# Interface edits to a minibinder against a tetratricopeptide repeat protein

The binder covered two surfaces of its target, a tetratricopeptide repeat protein: a helical face where methionines lay among charged residues, and an N-terminal loop bearing phenylalanines and lysines.

Target sequence: MFGFKKKKKEVPKEMPSLSEEECTRLQQEIKKLEQKLASCEESEKQAKLFEQIGLDYADLDEIEQAISALENSLAHKESIGDGYKRLMSLYNRKRGEAARKGDDQGIDYYMGKMDDMRQIAKKVTIKGNN

Starting 90-residue minibinder: SEEDEEDDEEFYEELLEFFKNYPGISEEEAEEIAEDAVDYYKDGRKYGYGYSRPDAIYQVLVEAEDNEKLQEALFAAMKVIEKKEKKKKQ

Binder helices 3 and 4 rested on the helical face, while helix 2 and the loop after it met the N-terminal stretch. All structures and binding changes were computed, not measured at the bench. Each round edited the current lead, meaning the best design so far, initially the starting sequence.

## Round 1

The edit was Y to L at position 58, in helix 3, where tyrosine lay against target N92 and M114. The binder ended up with far worse predicted binding. No reliable pose emerged, possibly because leucine lacked the ring's reach and flat surface.

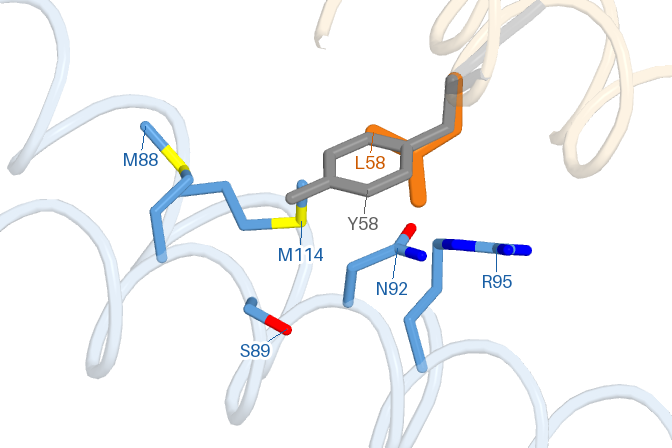
Y to L at position 58 near target M88, N92 and M114, with the old side chain gray, the new one orange and target residues blue. Throughout, dashed lines are the polar contacts of just the one model drawn; the text goes by what most predictions agree on, which may be fewer bonds.

## Round 2

F to N at position 75 replaced a helix 4 ring nestled among target M111, M114, D115 and R118. Engineered into the current lead, it greatly loosened modelled binding. The binder could not be placed with confidence, suggesting that a small polar amide was a poor cover for the two methionines.

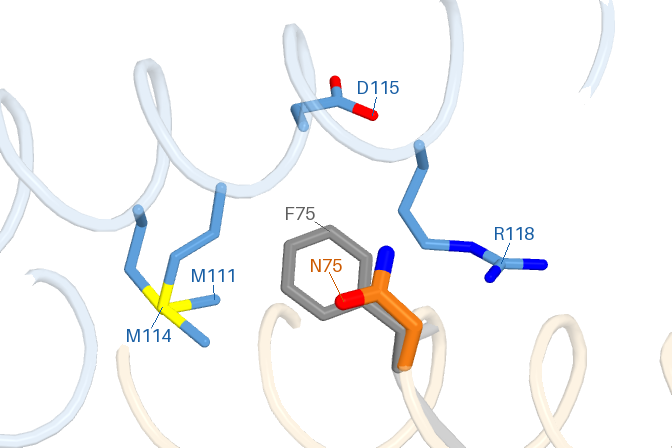
F to N at position 75, with target M111, M114, D115 and R118.

## Round 3

Helix 4 received M to Q at position 78, where methionine touched target R95 and M111. The predicted outcome was essentially no change, and the edit was not kept. Glutamine still touched M111 and hydrogen-bonded to target N92, while binder Y49 lost its bond to the target V11 backbone. Similar length and flexibility probably let glutamine stand in.

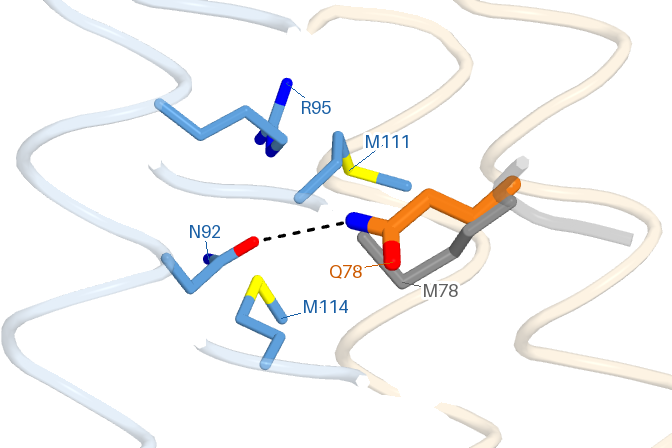
M to Q at position 78, with target N92, R95 and M111.

## Round 4

Helix 2 took E to Y at position 29 and E to V at position 32. Binder E29 had rested on target F2, and E32 had grazed target F2 and K6. The variant was predicted to bind about as well as before, so the current lead stayed. Valine met target F4 and tyrosine only brushed it, perhaps trading one loop contact for another.

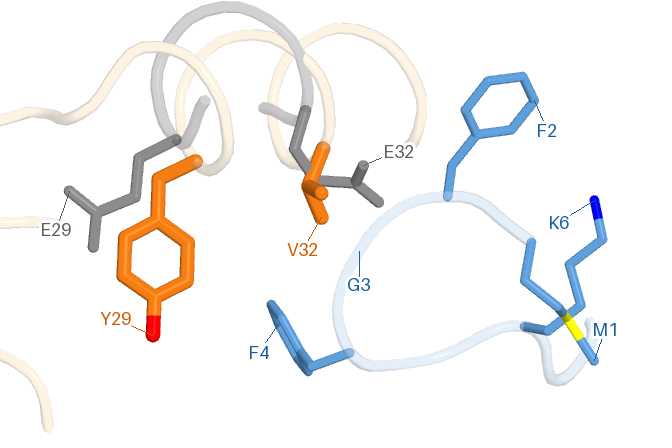
E to Y at position 29 and E to V at position 32, with target F2, F4 and K6.

## Round 5

Y to F at position 58 removed the hydroxyl from the ring beside target N92 and M114. This tightened predicted binding, and the variant became the current lead. Phenylalanine kept both contacts and added target M88 and S89. Binder D55 gained a hydrogen bond to target N92, though binder E72 lost its salt bridge to target K122. Without a polar tip, the ring probably settled better between the methionines.

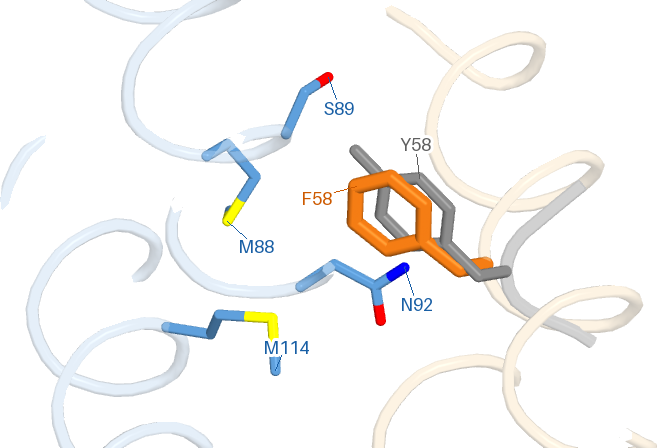
Y to F at position 58, with target M88, S89, N92 and M114.

## Round 6

The edit was F to K at position 75, whose ring contacted target M111, M114, D115 and R118. The computed result was a steep decline. No dependable pose was found. Although lysine could in principle pair with D115, a positive charge between methionines and beside R118 was probably costly.

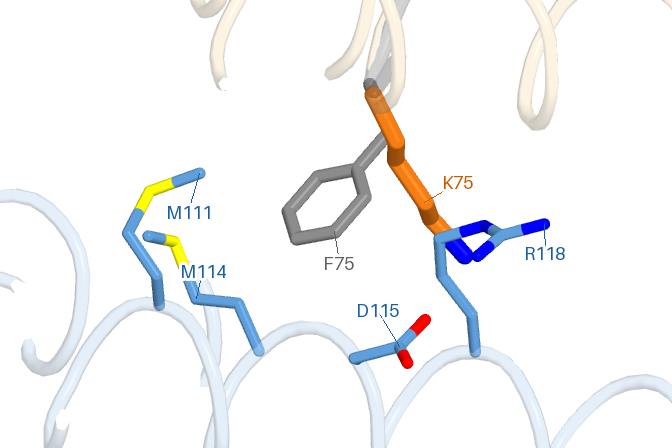
F to K at position 75, with target M111, M114, D115 and R118.

## Round 7

Y to I at position 49 came with E to D at position 82. The loop tyrosine had touched target V11, while the helix 4 glutamate had salt-bridged target R95 and leaned on I107. Predicted binding ended up far worse. The pose shifted, with isoleucine against target P12 and aspartate keeping the bridge. Shorter side chains may have pulled the binder out of register, but this round could not separate the edits.

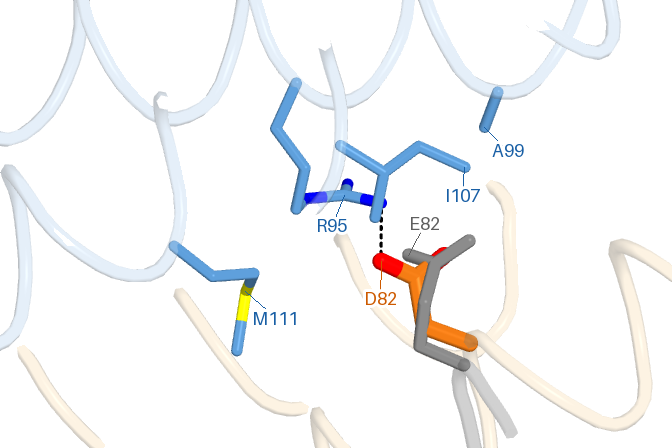
E to D at position 82, with target R95 and I107.

## Round 8

Y to W at position 49 was paired with F to M at position 58. Tyrosine had touched target V11, and phenylalanine target M88, S89, N92 and M114. Together the edits sharply loosened modelled binding. Tryptophan lay on target P12 instead, and methionine lost S89. Losing the rigid ring at 58 may have mattered, as in round 1, though tryptophan could also have contributed.

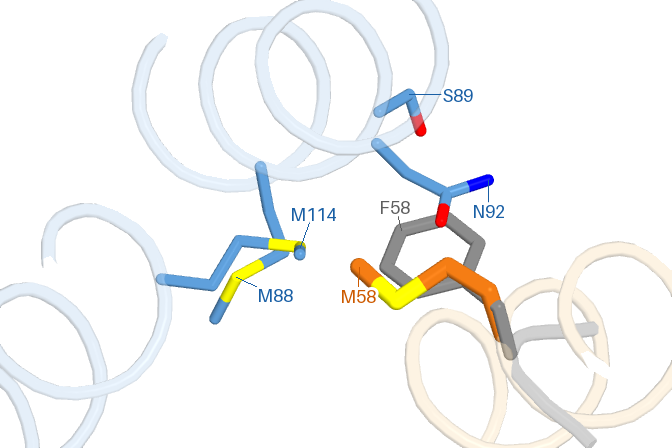
F to M at position 58, with target M88, S89, N92 and M114.

## Round 9

F to H at position 75 altered the ring facing target M111, M114, D115 and R118. The outcome was a decline in predicted binding. In a shifted pose, histidine hydrogen-bonded to the M111 backbone but lost M114. The new bond apparently did not repay the lost nonpolar contact.

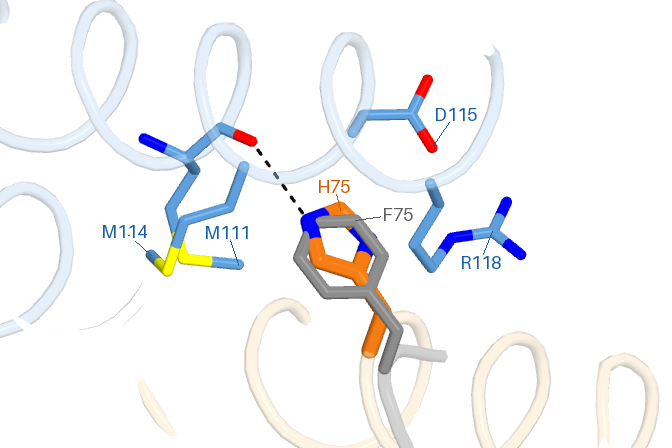
F to H at position 75, with target M111, M114, D115 and R118.

## Round 10

F to I at position 75 put a branched side chain into the same site. The binder was predicted to hold about as well as before, and the current lead stayed. Isoleucine touched only target M114 and D115, but the pose shifted, bringing binder L61 onto target M88 and binder E65 into a salt bridge with target K85. Staying nonpolar, with these gains, may have compensated.

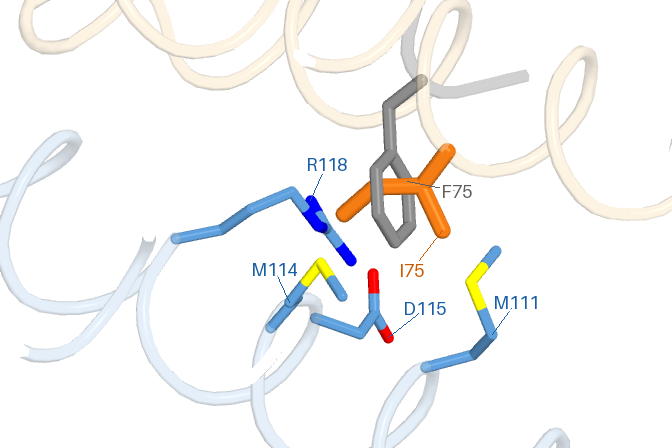
F to I at position 75, with target M111, M114, D115 and R118.

## Round 11

E to D at position 82, now alone, shortened the acid that met target R95 and I107. Built into the current lead, it weakened computed binding. Both contacts survived, but the pose moved and binder K89 lost its hydrogen bond to the target A99 backbone. Keeping the bridge with a shorter arm probably displaced the binder. The larger loss in round 7 suggested that isoleucine at 49 had also hurt.

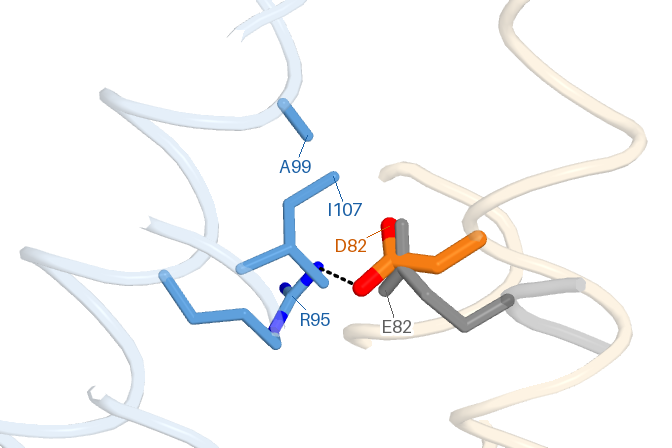
E to D at position 82, with target R95, A99 and I107.

## Round 12

The edit was M to Y at position 78, where methionine now lay against target M111 and M114. The result was a large drop in predicted binding. The complex had no trustworthy pose. Since glutamine had been tolerated, bulk and rigidity seemed likelier causes than polarity.

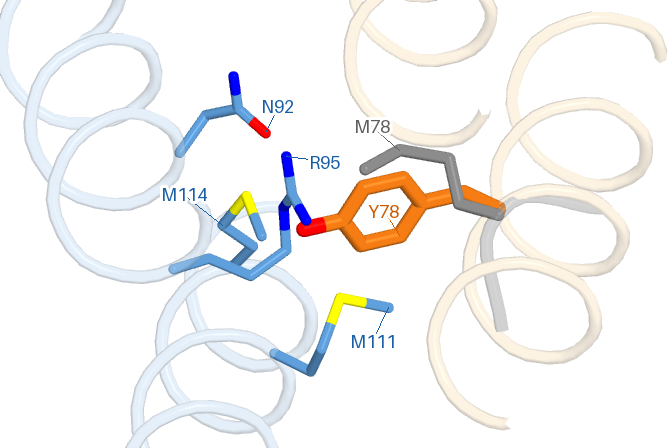
M to Y at position 78, with target R95, M111 and M114.

## Round 13

E to I at position 35, a helix 2 contact with target F4, accompanied F to Y at position 75, which faced target M111, M114, D115 and R118. The binder ended up far weaker in the prediction, and its placement was uncertain. A hydroxyl at 75 may have been unwelcome, like other polar groups there, but neither edit was tested alone.

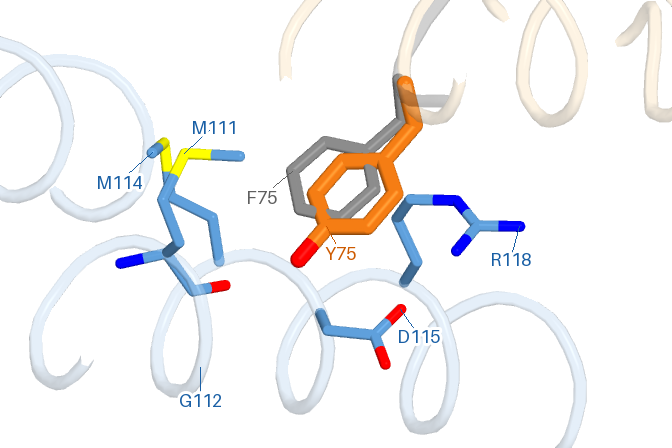
F to Y at position 75, with target M111, M114, D115 and R118.

## Round 14

E to T at position 35 replaced the glutamate resting on target F4. The edit preserved modelled binding and was not carried forward. Threonine made no lasting target contact, while binder E68 and K86 gained salt bridges to target K122 and D104, respectively. The lost contact was probably minor or offset by these.

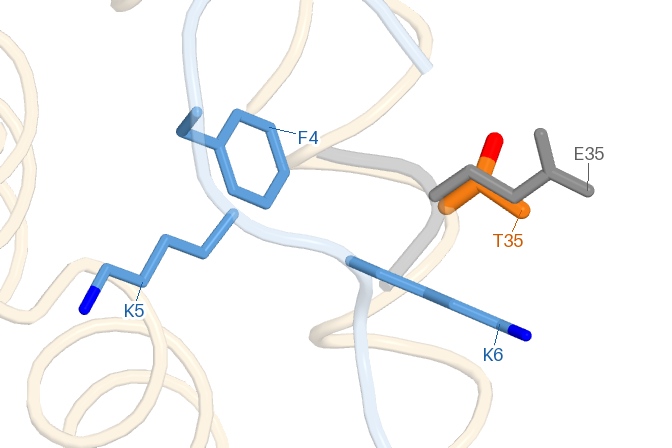
E to T at position 35, with target F4, K5 and K6.

## Round 15

Helix 3 received D to T at position 55, where aspartate hydrogen-bonded to target N92 and salt-bridged target R95. The predicted outcome was weaker binding. Threonine hydrogen-bonded to both but could not form the ion pair, so the negative charge likely mattered.

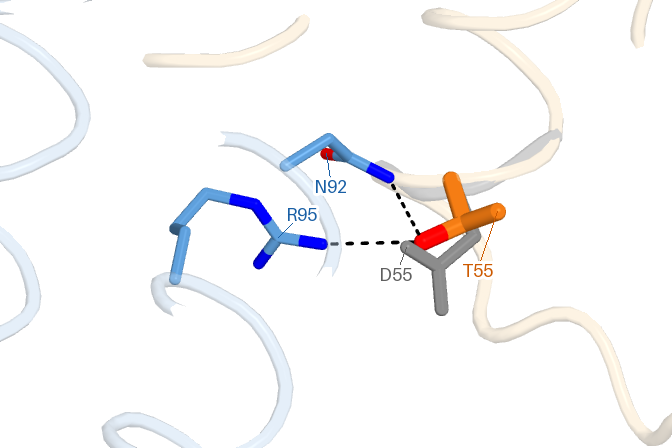
D to T at position 55, with target N92 and R95.

## Round 16

K to R at position 86 changed a helix 4 lysine that touched target D104 and I107 and salt-bridged D108. The binder ended up with better predicted binding and became the current lead. Arginine bridged both aspartates, probably because its broad guanidinium group could span them. Binder M78 also regained contact with target R95.

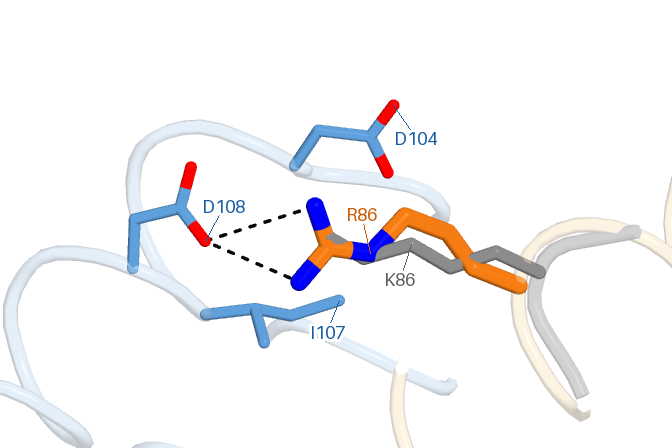
K to R at position 86, with target D104, I107 and D108.

## Round 17

M to Y at position 78 was combined with R to Y at position 86. Methionine had touched target R95, M111 and M114, and arginine had bridged target D104 and D108. In the current lead, the pair greatly loosened predicted binding. The binder took a different pose, with its Y78 at target A121 and K122 and its Y86 on target I126. Crowding at 78 and lost charge at 86 may both have disfavored the original site.

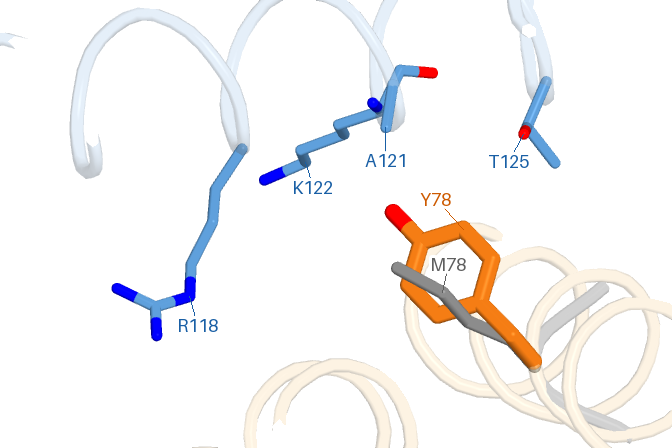
M to Y at position 78, with target R118, A121 and K122.

## Round 18

Helix 3 took L to F at position 61 and V to M at position 62, where neither residue had consistently touched the target. The outcome was an improvement in computed binding, and both edits were kept. Phenylalanine reached target M88 and R118, and methionine reached target K85 and M88. Binder Y49 also gained a hydrogen bond to the target K13 backbone. The larger side chains probably closed a gap around M88, though their separate shares remained unknown.

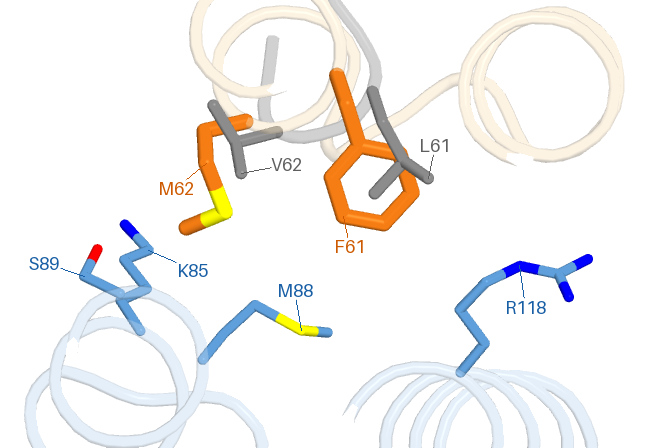
L to F at position 61 and V to M at position 62, with target K85, M88 and R118.

## The final design

The best design came from round 18 and carried F58, F61, M62 and R86. Its interface was confidently modelled, and it was predicted to bind far better than the start.

Final sequence: SEEDEEDDEEFYEELLEFFKNYPGISEEEAEEIAEDAVDYYKDGRKYGYGYSRPDAIFQVFMEAEDNEKLQEALFAAMKVIEKKERKKKQ

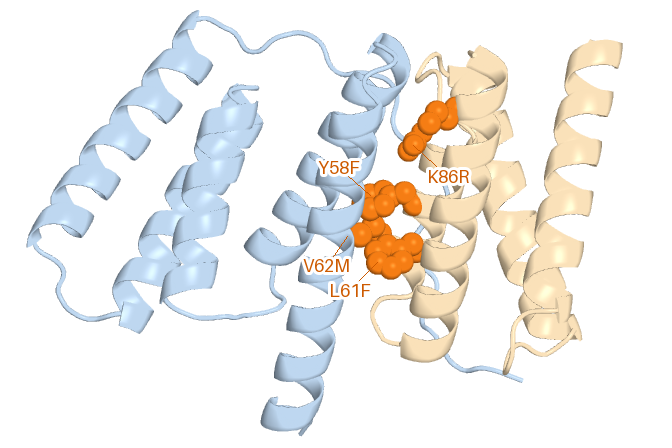
The final complex, with the target pale blue, the binder pale orange and side chains that differ from the start as orange spheres.

## What this target wants

The predictions favored nonpolar cover over target M88, M111 and M114. On the binder, that meant phenylalanine at 58, phenylalanine or isoleucine at 75, and the pairing of F61 with M62. Position 78 suited a slender, flexible methionine or glutamine.

Around that core, they favored complementary charges with enough reach: binder D55 and E82 for target R95, and binder R86 for target D104 and D108. Binder Y49 held the backbone of the target's loop and seemed worth retaining, although it was only changed alongside other edits. Binder positions 29, 32 and 35 showed some tolerance.

The predictions argued against polar or charged side chains at 75, losing the ring at 58, tyrosine at 78, removing the charge at 55 and shortening the acid at 82.